Substitutions in a minibinder against a Marinomonas outer membrane protein

The target is an outer membrane protein beta-barrel domain-containing protein from an unclassified Marinomonas.

Target sequence, possibly a single domain: MNKFKVAGLAMALGLSTNLYASDFSYNYINIAMGKTDSSDIDPSSSTGDYSSISGSFIFQDALFFSLESTTYKFDAQDAETLQFGVGAFTATGSTTDLYGAVRIANSEVGAVDESGFQIDVGLRNQLTSHVGIDGRVKYHDVFDESGMGYLLAARYYPAPQLSFGVGYEYMDFNENDMNTAFANFRYNF

Starting binder sequence: SRHYSEEELADLLLAILRDMIARHRAHRDSPDAFDTLADHLFDIVRLFLAYQSGDEEELEELRRRFA

Computed backbone of the complex, before any changes:
């Protein structure tokens, strides 16, 4: 099965299921900070600073908009990405949500602008009453090159509206890999 | 009445995504590449809203454009 067909089925299922109520919020504001490292074969690859501000906003039942501004600061240059997209979610069990999203992106690396897109499929699971996990796979296409990525995060909820988390993201860019370890704060509204 | 199935929704969504990917790869250096991606994103939103509301006329229009 083509990875785009999997994403399409996930989003279609999000619009169709009524079996379980979701325990997860898709109305939130999130900030994250961390470190990004290159895993190419050049041992002189620089380590950069990662930061992001993002949000998710339900506009109809199981549908949400997604917005994310991300900055990577490296010694040689900075990269900035602004993403906007739409997604859908469904509860696939009493503690698990499946979701999918399509986002378009404008990226700036040094003096070069580029447009692109990203397609995500992910799962959120309530591991305990106060701990959730989030895992997603990503497909992106930039500069005539496609790549895969994934994100895994765990979030502690001292209250339903607040969470603190740690996570890891991998992005494959043909000649370079990017690995990001981050911490986040999220407010559910 | 005619109701679109989950499989029909998924197939139409895939058709929009395939068109988005193909056009972006063909025109990524164009000055309107971002606007073209945005048009496809809006078509996906239209698809979701039409499916959820049962707007069969809108669904057929999207199918004619992308299927």
């Amino acid at each position: 099965m083509n990875k785009f067909k999997v994403a399409g089925l996930a989003m279609a299922l999000g619009l169709s299921t009524n079996l379980y109520a979701s325990d997860f919020s898709y109305n939130y504001i999130n900030i994250a900070m961390g470190k990004t490292d290159s895993s190419d074969i050049d041992p002189s690859s620089s380590t950069g600073d990662y930061s992001s501000i993002s949000g998710s906003f339900i506009f109809q039942d199981a549908l949400f908009f997604s917005l994310e501004s991300t900055t990577y600061k490296f010694d040689a240059q900075d990269a900035e990405t602004l993403q906007f997209g739409v997604g859908a979610f469904t509860a696939t069990g009493s503690t698990t949500d499946l979701y999918g999203a399509v986002r378009i992106a404008n990226s700036e690396v040094g003096a070069v602008d580029e447009s692109g897109f990203q397609i995500d499929v992910g799962l959120r699971n309530q591991l305990t009453s106060h701990v959730g996990i989030d895992g997603r796979v990503k497909y992106h296409d930039v500069f005539d090159e496609s790549g895969m990525g994934y994100l895994l995060a765990a979030r502690y909820y001292p209250a339903p509206q607040l969470s603190f988390g740690v996570g890891y993201e991998y992005m494959d860019f043909n000649e370079n890999d990017m690995n990001t370890a981050f911490a986040n704060f999220r407010y559910n509204f | 009445s005619r109701h679109y199935s989950e499989e029909e929704l998924a197939d139409l969504l895939l058709a929009i995504l395939r068109d988005m990917i193909a056009r972006h790869r063909a025109h990524r250096d164009s000055p309107d590449a971002f606007d073209t991606l945005a048009d496809h994103l809006f078509d996906i939103v239209r698809l979701f809203l039409a499916y959820q509301s049962g707007d069969e006329e809108e669904l057929e229009e999207l199918r004619r454009r992308f299927a």

Every structure and outcome here is a computer prediction, and none has been measured.

The first variant combines E6L in the binder's first helix with A38F and F48M in its second, and is predicted to be deleterious. L6 gives up a hydrogen bond to target S16 and lies against target A12 and L13 instead. F38 makes fuller contact with target I104, while M48 keeps the phenylalanine's partners, target M11, L15, L63 and V86. Binder R28 loses its salt bridge to target E114. No single substitution can be blamed, and the starting design remains the incumbent.

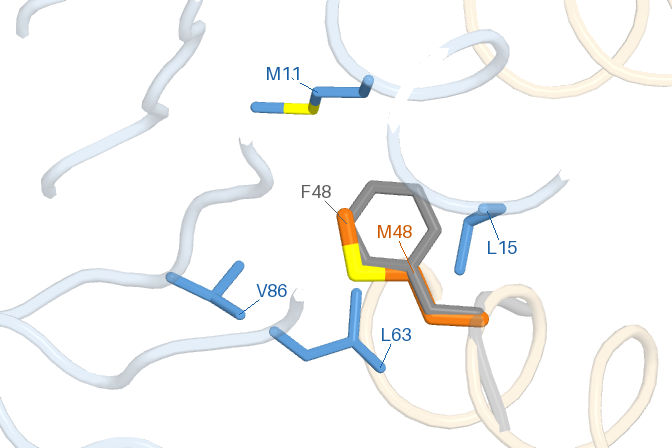
F48M beside target M11, L15, L63 and V86, with the old side chain in gray, the new one in orange and target residues in blue. Each close-up shows one of several predicted models, with close polar atoms joined by dashes; only those that persist from model to model count as bonds in the text.

With L13M, L37M and F48M together, the modelled interaction gets much weaker. In the incumbent, L13 in the first helix meets target G8 and M11, and L37 in the second meets target I104, S115 and G116. The variant cannot be placed reliably on the target. Three flexible methionines may define the binding surface poorly, though their effects cannot be separated.

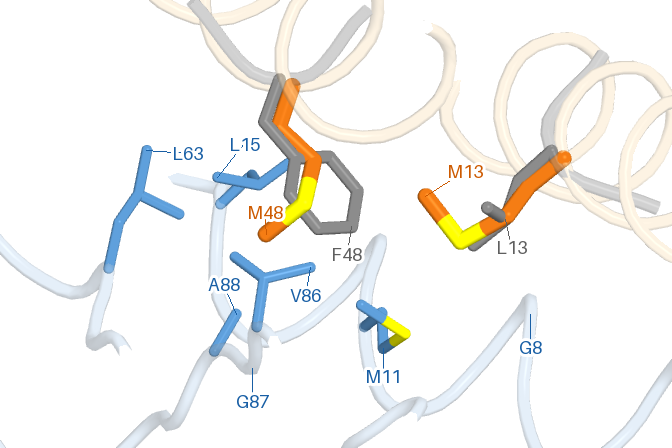
F48M and L13M with target G8, M11, L15, L63 and V86.

A10R, in the first helix, is predicted to be strongly deleterious. The alanine rests against target L9, whereas the arginine finds no lasting partner. Binder E6 also loses target S16, and binder L13 loses target M11. A long, charged side chain probably fits badly where the two helices approach closely.

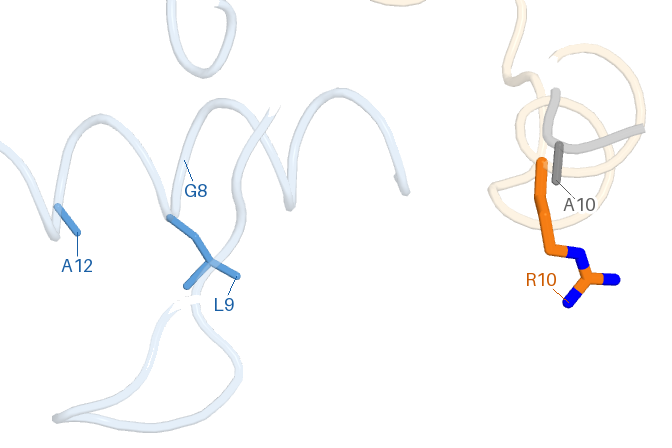
A10R with target G8, L9 and A12.

L17V, further along that helix, is predicted to be neutral and is not adopted. Leucine sits against target V102, while the shorter valine only grazes V102 and I119. This nonpolar patch seems to tolerate a little less bulk.

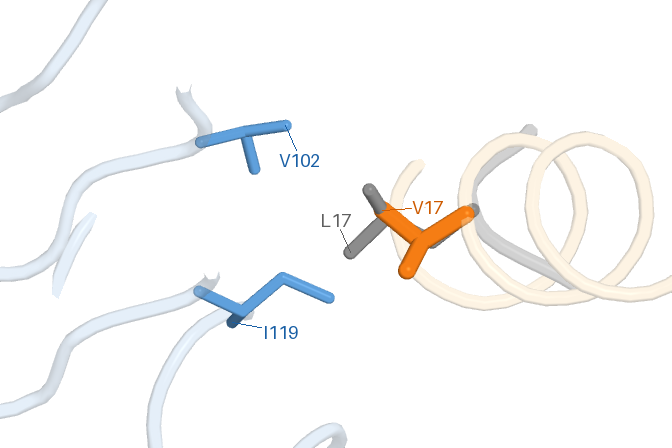
L17V with target V102 and I119.

Under L37V, the modelled interaction becomes far weaker. The leucine's contacts with target I104, S115 and G116 give way to an uncertain binding arrangement. Valine is still hydrophobic, so shape is the likely issue: it is shorter, and its branch next to the backbone suits a helix less well.

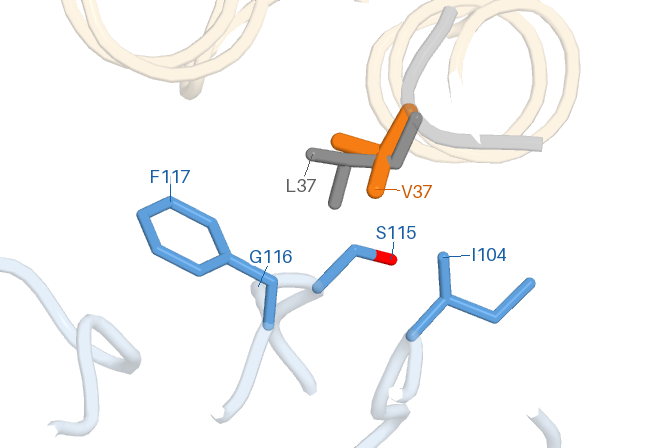
L37V with target I104, S115, G116 and F117.

L37T is predicted to be strongly deleterious too, again leaving no dependable placement. Threonine has roughly valine's shape with a polar hydroxyl. Both results suggest that leucine's reach is needed to fill the space beside target G116, which has no side chain.

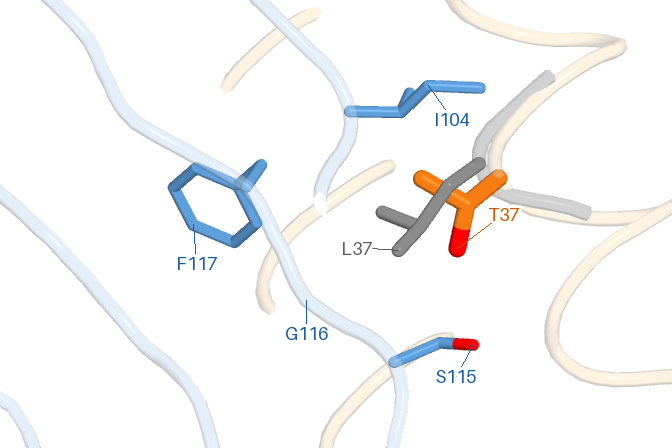
L37T with target I104, S115, G116 and F117.

Combining L9I, L17K and L49N makes the modelled interaction much weaker. In the incumbent, binder L9 in the first helix touches target A12 and L15, L17 touches target V102, and L49 in the second helix skims target F59, Q60 and L63. The variant's position is too uncertain to assign contacts. A lysine charge against V102 is a plausible cause, but this variant does not isolate it.

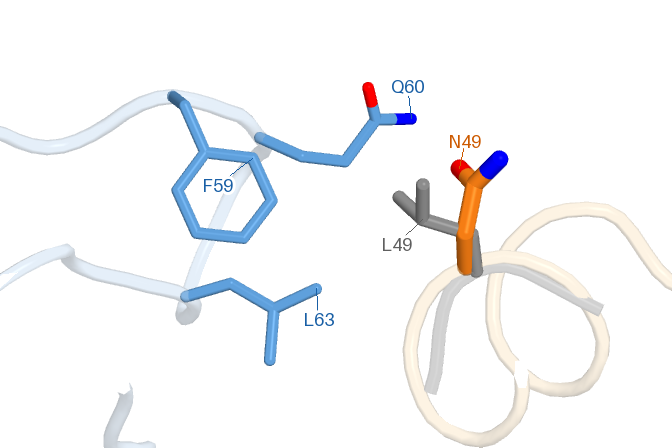
L49N with target F59, Q60 and L63, the variant laid onto the earlier design's pose.

The set E6D, H24E and L49N is predicted to be highly deleterious, and yields no trustworthy complex. H24, late in the first helix, normally hydrogen bonds to the backbone of target S115 and lies against S115 and F117. Glutamate would lose that ring and bring negative charge near target D141. However, D6 shortens the side chain that reaches target S16, and N49 makes a nonpolar position polar, so responsibility stays open.

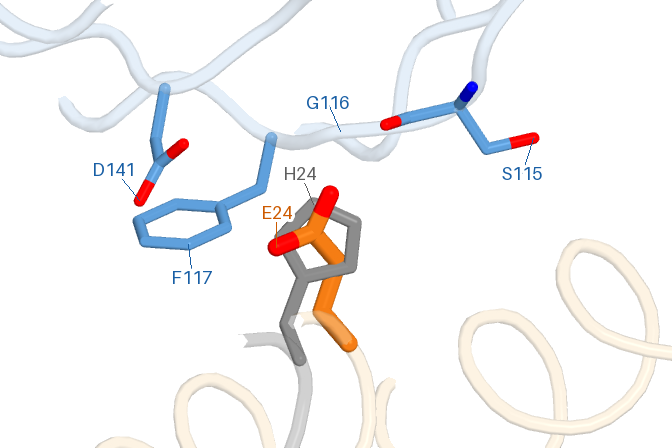
H24E with target S115, G116, F117 and D141.

I21L, in the first helix, greatly weakens the modelled interaction. Isoleucine touches both target F4 and F117, but leucine keeps only F117. Binder L14 also loses target K5, and binder R25 loses its hydrogen bond to target Y139. The two side chains are isomers, so the position of the branch apparently matters for fitting between these aromatic rings.

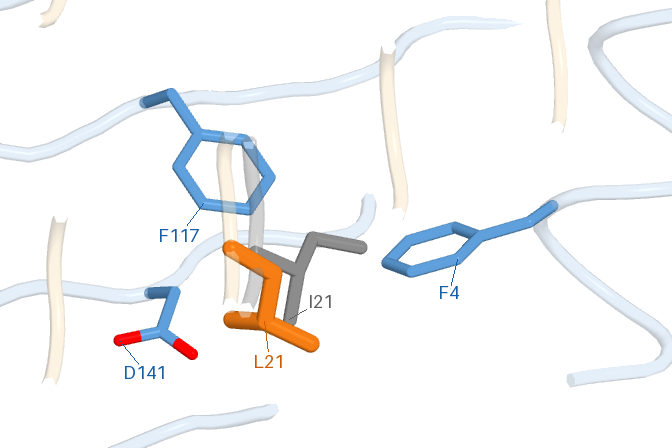
I21L with target F4, F117 and D141.

E6A is predicted to be beneficial, and this variant becomes the incumbent. The glutamate's hydrogen bond to target S16 goes, and alanine only brushes target A12 and S16. Elsewhere, binder R28 loses its salt bridge to target E114, and binder D29 comes near that same negative charge. These contacts do not explain the gain. Perhaps a small, helix-favoring residue costs less than a charged one beside this largely nonpolar target helix.

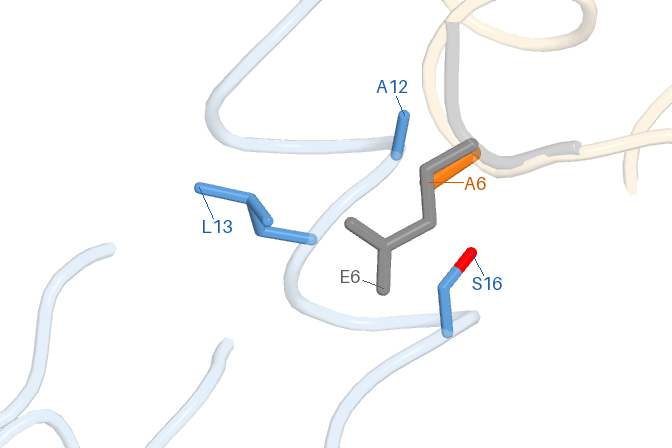
E6A with target A12, L13 and S16.

On this new background, L13Q makes the modelled interaction weaker. Glutamine retains target M11 but loses G8. Binder D11 gains a salt bridge to target K5, binder L49 settles against target F59, and D29 moves away from target E114, yet these do not compensate. The close approach to G8 and M11 probably suits a nonpolar side chain better than an amide.

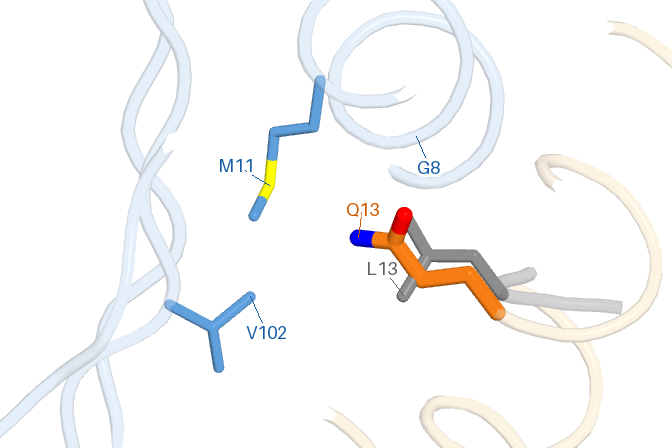
L13Q with target G8, M11 and V102.

A6G leaves the modelled interaction essentially unchanged, so alanine stays. Glycine makes the same faint contacts with target A12 and S16. This suggests that the earlier gain owes more to removing glutamate than to alanine's methyl group or its helix preference.

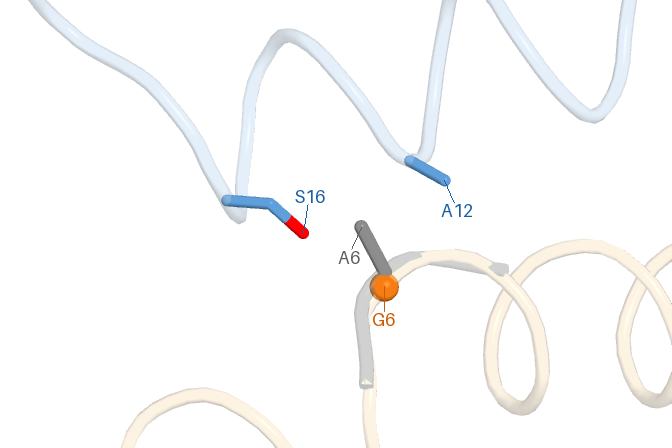
A6G with target A12 and S16.

R28E, in the loop between the binder's helices, is predicted to be deleterious. In the incumbent, the arginine forms salt bridges with target D141 and D144. Glutamate still touches D144, but now sets a negative charge beside both aspartates. Binder R25 picks up a salt bridge to D141 and L49 meets target F59, but repulsion appears to outweigh these gains.

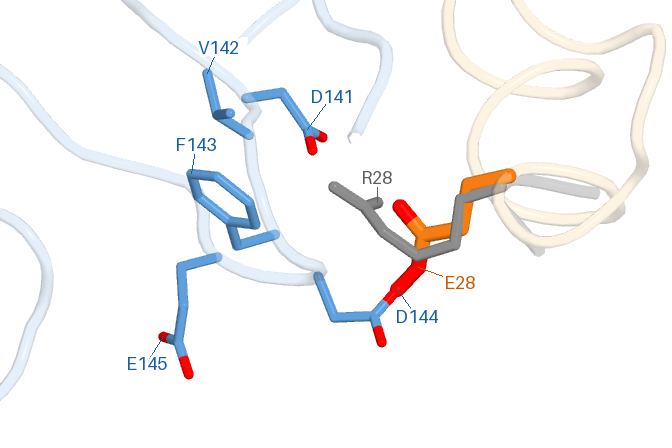
R28E with target D141, D144 and E145.

With L17R, the modelled interaction is far weaker. The leucine's contact with target V102 is replaced by no well-defined binding mode. Given that valine is tolerated here, the nonpolar patch probably rejects arginine's charge, its length, or both, which also fits the variant containing L17K.

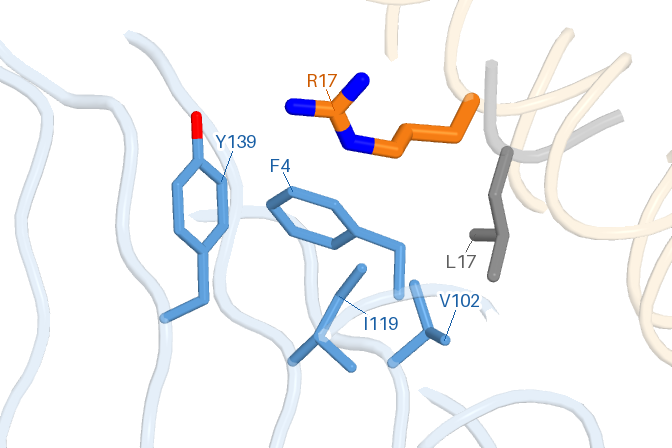
L17R with target F4, V102, I119 and Y139.

I21V is predicted to be deleterious. Valine keeps target F117 and loses F4, even though binder D29 also draws away from target E114, which should ease repulsion. Valine has isoleucine's branching but one carbon fewer. Since leucine also misses F4, bridging the two rings seems to need both isoleucine's shape and its length.

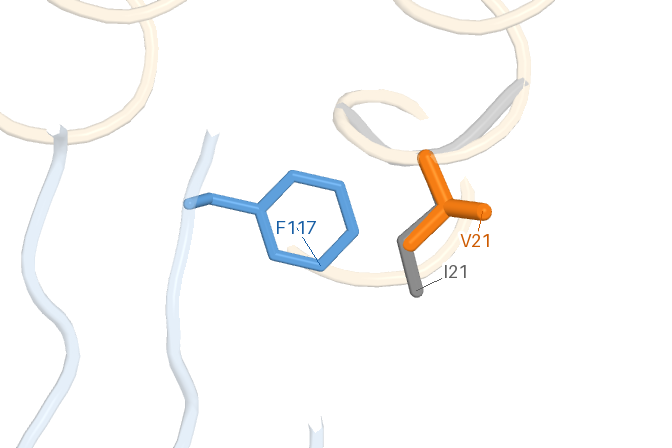
I21V with target F117, the old binder laid onto the new pose.

F48L on its own is predicted to be neutral, and the incumbent stands. Leucine meets the same target M11, L15, L63 and V86, suggesting that this pocket does not require an aromatic ring. Binder E7 and D11 gain salt bridges to target K5, and binder Q52 hydrogen bonds to target D61. Against that, binder L9, L14 and L41 lose target L15, K5 and V86, respectively.

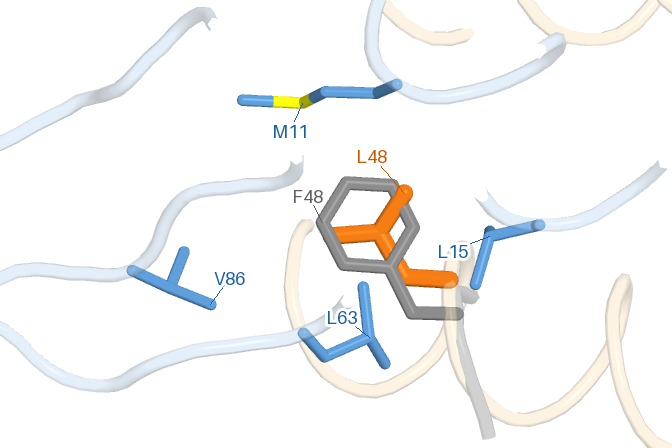
F48L with target M11, L15, L63 and V86.

When F48L is joined by L49V and S53N, all in the second helix, the modelled interaction gets stronger, and all three are carried forward. L48 holds the same pocket, and V49, like the leucine before it, only skims target F59, Q60 and L63. N53 hydrogen bonds to target Q60, where the shorter serine had no consistent partner. Binder Y51 gains target S16, while L9, L14 and L41 lose the same contacts as with F48L alone. Because that substitution is neutral by itself, the benefit presumably involves L49V, S53N or their interplay with it. The new hydrogen bond is an attractive but untested explanation.

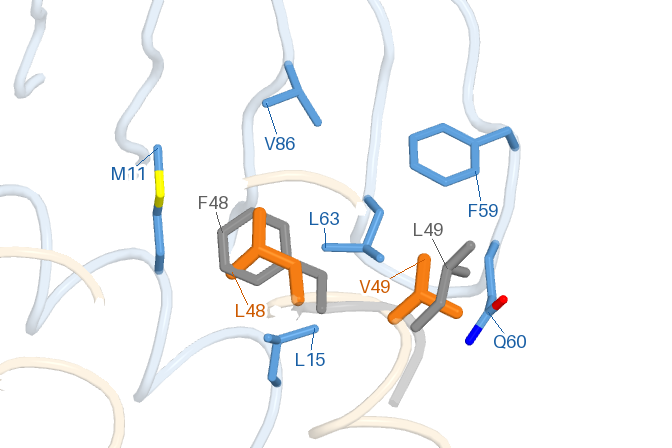
F48L and L49V with target M11, L15, F59, Q60, L63 and V86.

The best design overall carries E6A, F48L, L49V and S53N, and has a confidently modelled interface that is predicted to bind better than the start.

Its sequence: SRHYSAEELADLLLAILRDMIARHRAHRDSPDAFDTLADHLFDIVRLLVAYQNGDEEELEELRRRFA

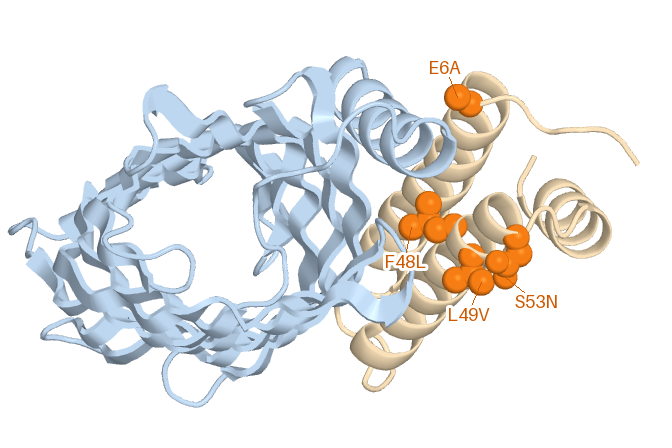
The whole final complex, with the target in pale blue, the binder in pale orange and side chains that differ from the start as orange spheres.

For this target, the predictions favor a closely fitted hydrophobic face on both binder helices. Shape matters most at I21, between target F4 and F117, and at L37, against target I104, S115 and G116. They favor a small residue at binder position 10, leucine at 13, leucine or valine at 17, and phenylalanine or leucine at 48. Binder F34 and L41 also cover the target's strands around I104, although neither is varied here.

Around this core, the predictions favor alanine or glycine at binder position 6 and a positive residue at 28, facing target D141 and D144. The best design also has hydrogen bonds from binder H24, R25, Y51, Q52 and N53 to target S115, Y139, S16, D61 and Q60, respectively, though their individual worth is unknown. The changes to avoid are long, charged side chains at 10 and 17, a polar amide at 13, negative charge at 28, and even seemingly conservative swaps at 21 and 37.